# Designing an antibody Fv against small ribosomal subunit protein bS16

Target, bS16: MAVKVRLLRGGRKGSPCYSIVAAASSSPRDGKFFEKLGVYHPMLKSENEKRFVVDEARVLHWFSCGAQPTDRVIKLLLNAKFALPEKIQKKWNLKMTKKTNKPKKKEKTA

Starting Fv, numbered sequentially along each chain: VH: EVQLVESGGGLVQPGGSLRLSCAASGFTFSSYAMHWVRQAPGKGLEWVARIYVGYSNTRYADSVKGRFTISADTSKNTAYLQMNSLRAEDTAVYYCARTQEFSPPSTYSFDYWGQGTLVTVSS VL: DIQMTQSPSSLSASVGDRVTITCRASQDISFLGDNYLAWYQQKPGKAPKLLIYWAGNLASGVPSRFSGSGSGTDFTLTISSLQPEDFATYYCQQYLFNKYTFGQGTKVEIK

Every structure and outcome here is computed, and none comes from a binding measurement.

## Heavy-chain p.Tyr52Asn

What happens when a small amide replaces this CDR-H2 ring?

Prediction: The mutant is strongly disfavored by the calculation, relative to the starting design. Tyr52 lies against the target's helical Glu56, Ala57 and Leu60, whereas with asparagine no reliable pose emerges. The shorter side chain probably cannot cover that surface.

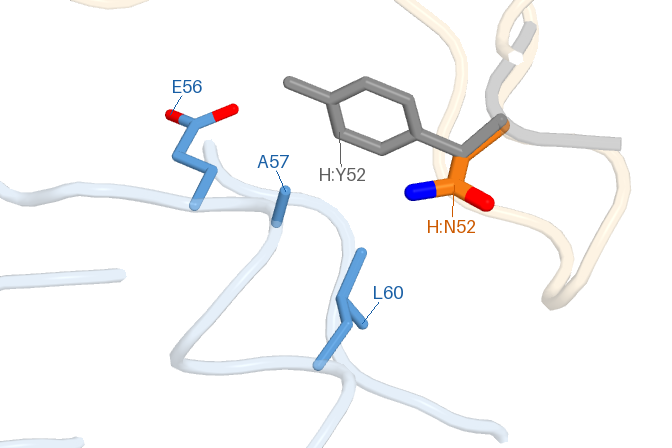
Heavy-chain p.Tyr52Asn is overlaid on the earlier pose, with the old side chain gray, the new one orange, and target Glu56, Ala57 and Leu60 blue. Each close-up shows one of several predicted models, with close polar atoms joined by dashes; some don't hold up in repeat predictions, and the text doesn't count them.

## Heavy-chain p.Tyr55Lys/p.Tyr108Trp

How do lysine in CDR-H2 and tryptophan in CDR-H3 fare?

Prediction: Together they badly underperform in silico. Tyr55 rests on target Leu60 and Tyr108 hydrogen-bonds to target Asp55, but the mutant cannot be placed with confidence. Either change could be responsible.

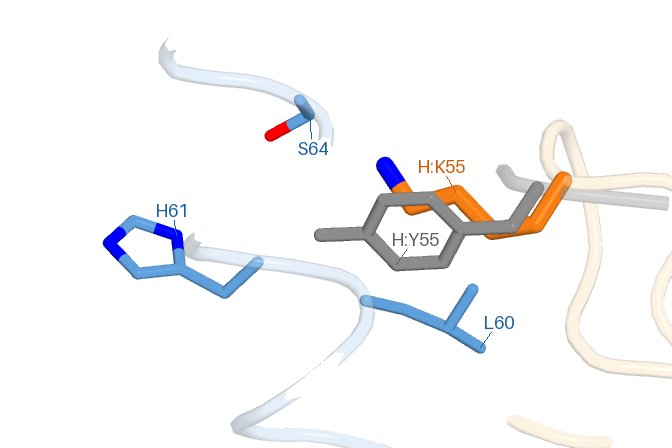
Heavy-chain p.Tyr55Lys is overlaid on the earlier pose near target Leu60, His61 and Ser64.

## Heavy-chain p.Arg59Trp

Can tryptophan stand in for this CDR-H2 arginine?

Prediction: This is a far poorer predicted binder. Arg59 forms a salt bridge with target Glu56 and a hydrogen bond to the Ala80 backbone. Tryptophan lacks the positive charge, which may explain why no dependable pose is found.

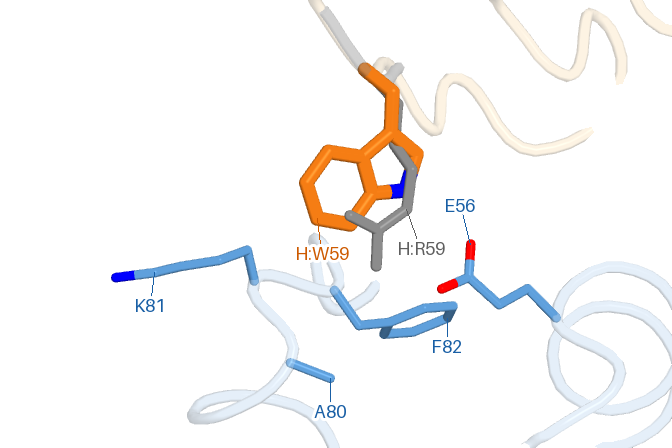
Heavy-chain p.Arg59Trp is overlaid on the earlier pose near target Glu56, Ala80, Lys81 and Phe82.

## Light-chain p.Phe31Ile

What does a branched hydrophobic side chain do in CDR-L1?

Prediction: The change is predicted to impair binding. Phe31 spreads across target Gly38, Val39 and Val53, while isoleucine reaches only Val53. Light-chain Leu96 also loses touch with Val53. A broad ring seems to suit this strand surface better.

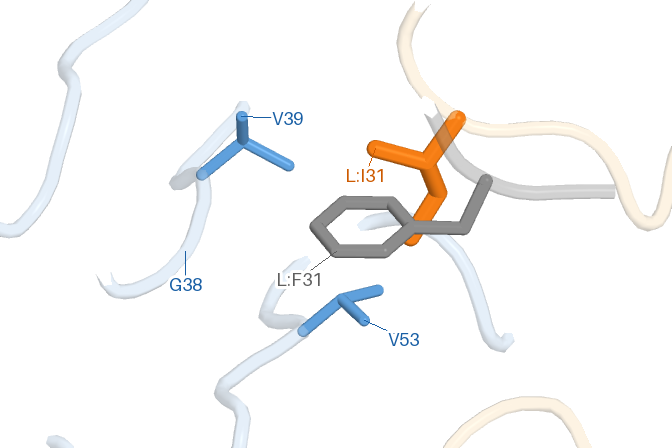
Light-chain p.Phe31Ile appears with target Gly38, Val39 and Val53.

## Light-chain p.Tyr95Glu

What follows from placing an acid in CDR-L3?

Prediction: The mutant outperforms the starting design in silico and becomes the running best. Neither tyrosine nor glutamate makes steady contact with the target, so direct contacts do not explain the gain.

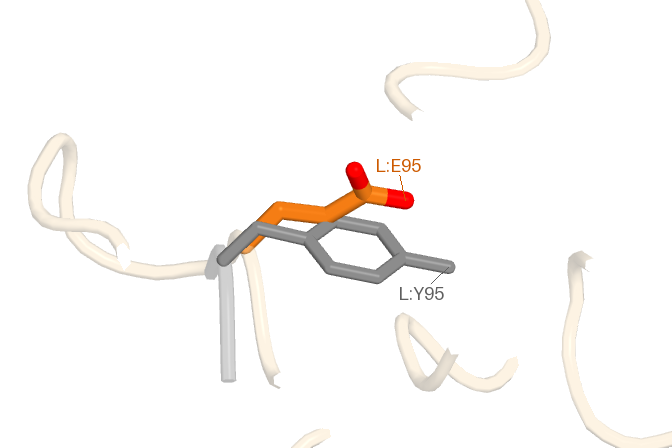
Light-chain p.Tyr95Glu is shown, with no target residue near enough to draw.

## Heavy-chain p.Tyr55Arg / light-chain p.Asn98Arg

How does the interface respond to arginines in CDR-H2 and CDR-L3?

Prediction: The pair is predicted to be very harmful. Arg55 only grazes target Leu60, where tyrosine was well seated. Asn98 lies against target Glu56 and hydrogen-bonds to it, but Arg98 merely brushes Glu49 and Ala80.

The pose moves, separating light-chain Ile2 from target Glu49 and breaking the running best's salt bridge from light-chain Asp28 to target Lys50. Positive charge near Glu56 is apparently not enough, though neither change is isolated.

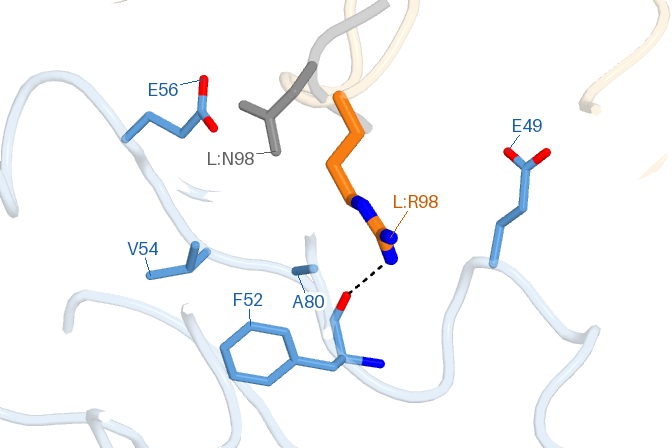
Light-chain p.Asn98Arg appears with target Glu49, Phe52, Val54, Glu56 and Ala80.

## Heavy-chain p.Ser103Gly/p.Ser106Pro

What if CDR-H3 receives both a flexible glycine and a rigid proline?

Prediction: The calculation strongly disfavors the combination. Neither serine has a steady target contact, yet the mutant yields no trustworthy pose. An altered loop shape is one possible cause.

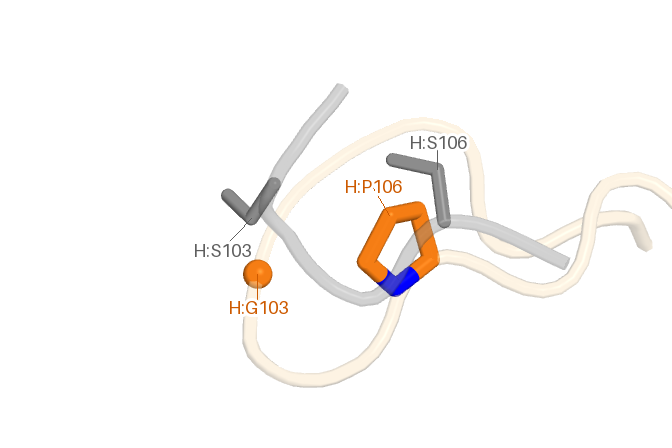
Heavy-chain p.Ser103Gly/p.Ser106Pro is overlaid on the earlier pose, with no target residue near enough to draw.

## Heavy-chain p.Ser106Pro

What does the proline do alone?

Prediction: It too is a much poorer predicted binder than the running best, again without a reliable pose. Proline is therefore sufficient for the loss, and the glycine's effect stays unknown. Since Ser106 has no steady target partner, backbone restriction is a plausible reason.

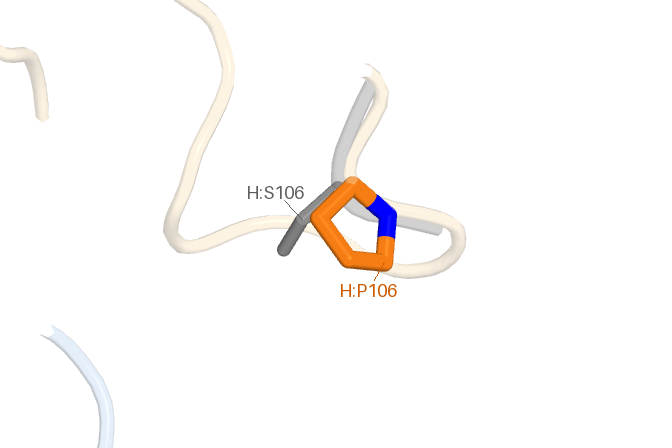
Heavy-chain p.Ser106Pro is overlaid on the earlier pose, with no target residue near enough to draw.

## Heavy-chain p.Asn57Met

How does a longer, nonpolar side chain behave at this CDR-H2 position?

Prediction: Binding is predicted to be severely impaired. Asn57 touches target Leu60 and hydrogen-bonds to the backbone of Ala83. Methionine contacts Leu60, Phe82 and Ala83 but gives up that bond.

Light-chain Gln27 also loses its hydrogen bond to the target's Glu49 backbone, and light-chain Asp28 its salt bridge to Lys50. Extra packing seems not to repay these polar losses.

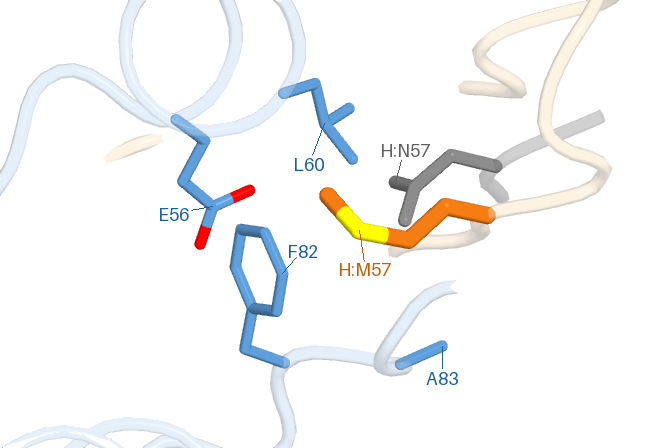
Heavy-chain p.Asn57Met appears with target Glu56, Leu60, Phe82 and Ala83.

## Heavy-chain p.Arg59Phe

What about a ring smaller than tryptophan here?

Prediction: Phenylalanine also underperforms heavily in silico and gives no credible pose. It can reproduce neither arginine's salt bridge to target Glu56 nor its hydrogen bond to Ala80, suggesting that these interactions matter more than ring size.

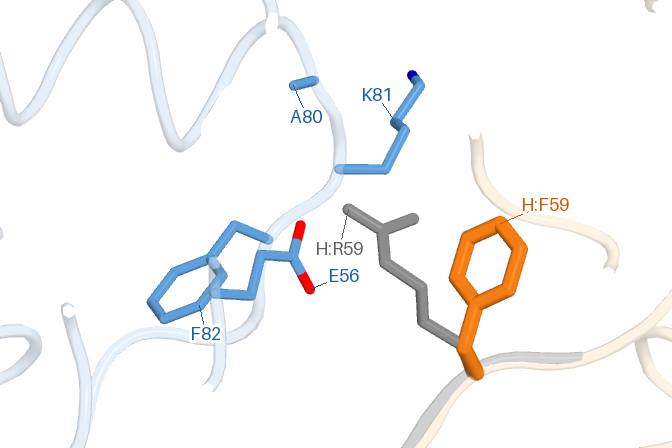
Heavy-chain p.Arg59Phe is overlaid on the earlier pose near target Glu56, Ala80, Lys81 and Phe82.

## Heavy-chain p.Tyr55Phe

What is the effect of removing just the hydroxyl?

Prediction: The change is predicted to be highly harmful, leaving the pose uncertain. Tyr55 simply rests on target Leu60, as phenylalanine could in principle, so the contacts do not explain the loss.

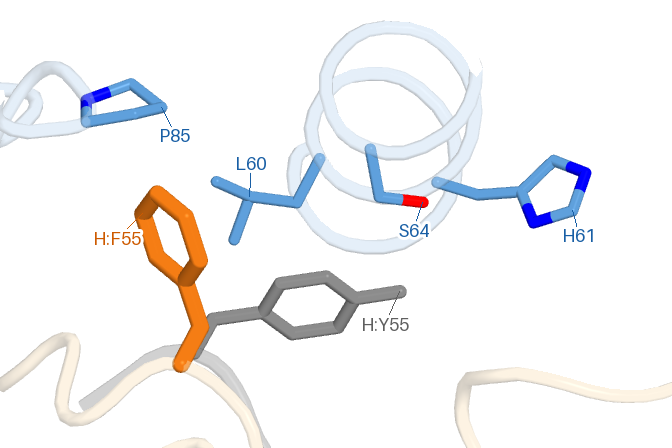
Heavy-chain p.Tyr55Phe is overlaid on the earlier pose near target Leu60, His61, Ser64 and Pro85.

## Heavy-chain p.Asn57Tyr/p.Tyr108His

How do tyrosine in CDR-H2 and histidine in CDR-H3 combine?

Prediction: The mutant performs about as well as the running best in silico and is not carried forward. Tyr57 trades the hydrogen bond to target Ala83 for one to Glu56, and lies against Glu56, Leu60, Phe82 and Ala83. His108 only skims target Asp55, losing tyrosine's hydrogen bond, while light-chain Phe31 gains contact with target Val54.

Gains and losses may cancel. Unlike methionine, Tyr57 supplies a replacement hydrogen bond, although its own effect is not isolated.

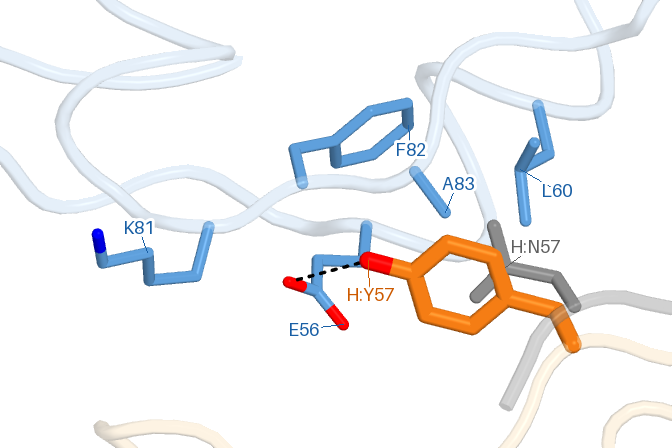
Heavy-chain p.Asn57Tyr appears with target Glu56, Leu60, Lys81, Phe82 and Ala83.

## Light-chain p.Gly56Ser

What does adding a small side chain to CDR-L2 do?

Prediction: It is predicted to be harmless but no real help, and the running best stands. Neither glycine nor serine steadily touches the target.

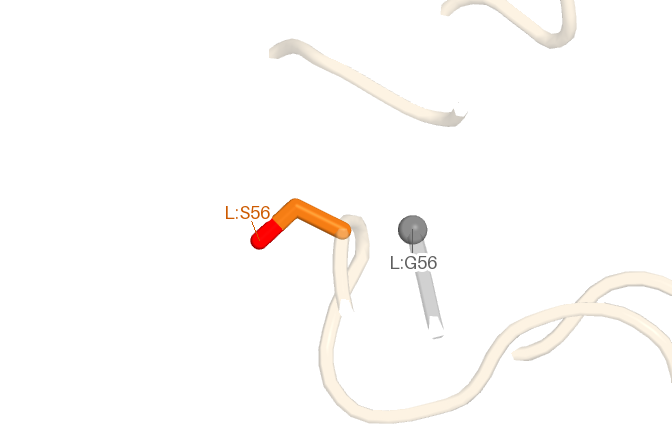
Light-chain p.Gly56Ser is shown, with no target residue near enough to draw.

## Heavy-chain p.Phe102Tyr / light-chain p.Tyr36Arg

What comes of a hydroxyl in CDR-H3 and an arginine in CDR-L1?

Prediction: The pair is favored by the calculation and joins light-chain Glu95 in the running best. Tyr102 keeps phenylalanine's contact with target Ala57 and its backbone hydrogen bond to Arg58. Arg36 lightly touches target Asp55, whereas Tyr36 had no steady partner.

Heavy-chain Asn57 now also rests on target Ala83, and light-chain Phe31 on Val54 and Asp55. Light-chain Ile2 and Gln27 let go of Glu49. Attraction between Arg36 and Asp55 might contribute, but neither change can be credited alone.

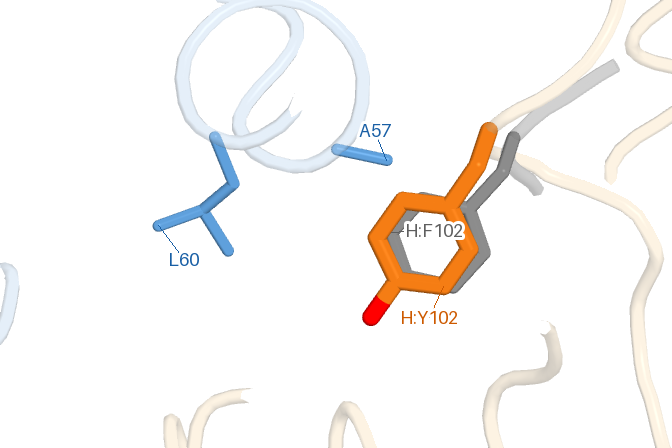
Heavy-chain p.Phe102Tyr appears with target Ala57 and Leu60.

## Heavy-chain p.Tyr55Lys/p.Arg59Tyr

What if the ring and the positive charge trade places in CDR-H2?

Prediction: The result is a far poorer predicted binder. Lys55 still lies on target Leu60, but Tyr59 has no steady contact to replace arginine's bonds to Glu56 and Ala80. The pose shifts, and light-chain Leu32 leaves target Leu37. This fits the other losses at both positions without apportioning blame.

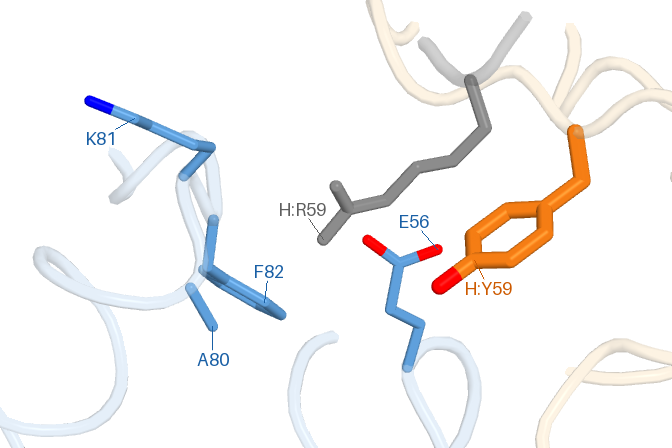
Heavy-chain p.Arg59Tyr appears with target Glu56, Ala80, Lys81 and Phe82.

## The final design

The overall best carries heavy-chain p.Phe102Tyr and light-chain p.Tyr36Arg/p.Tyr95Glu. It is a far better predicted binder than the starting design, with a confidently modelled interface.

Final Fv: VH: EVQLVESGGGLVQPGGSLRLSCAASGFTFSSYAMHWVRQAPGKGLEWVARIYVGYSNTRYADSVKGRFTISADTSKNTAYLQMNSLRAEDTAVYYCARTQEYSPPSTYSFDYWGQGTLVTVSS VL: DIQMTQSPSSLSASVGDRVTITCRASQDISFLGDNRLAWYQQKPGKAPKLLIYWAGNLASGVPSRFSGSGSGTDFTLTISSLQPEDFATYYCQQELFNKYTFGQGTKVEIK

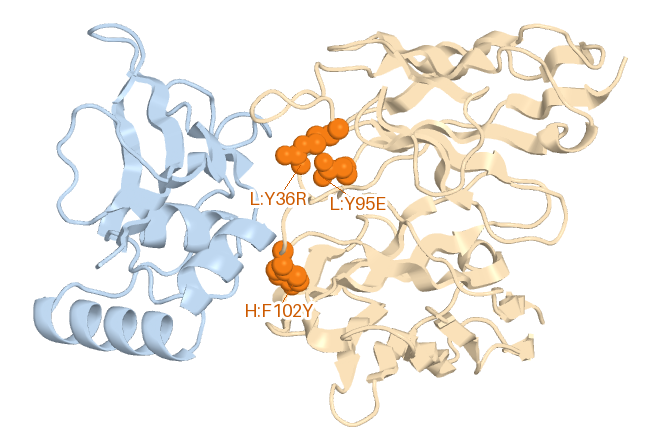
The final complex shows the target in pale blue, the binder in pale orange, and side chains that differ from the start as orange spheres.

## What bS16 wants from a binder

The predictions favor charged and polar partners around target Glu56: salt bridges from heavy-chain Arg50 and Arg59, and a hydrogen bond from light-chain Asn98. Along the same helix, they favor heavy-chain Tyr52 and Tyr55 against Leu60, with an aromatic ring at heavy-chain 102 on Ala57. Heavy-chain 57 appears to need hydrogen-bonding ability, and heavy-chain Tyr108 provides a bond to target Asp55.

On the target's strands, the calculation prefers a broad ring at light-chain 31 over Gly38 and Val53, accompanied by light-chain Leu32 and Phe97. It also favors light-chain Glu95, for unclear reasons, and light-chain Arg36 together with heavy-chain Tyr102.

In the heavy chain, the predictions argue against aromatics at 59, asparagine at 52, methionine at 57, proline at 106 and replacing Tyr55, even with phenylalanine. In the light chain, they argue against trading Phe31 for isoleucine.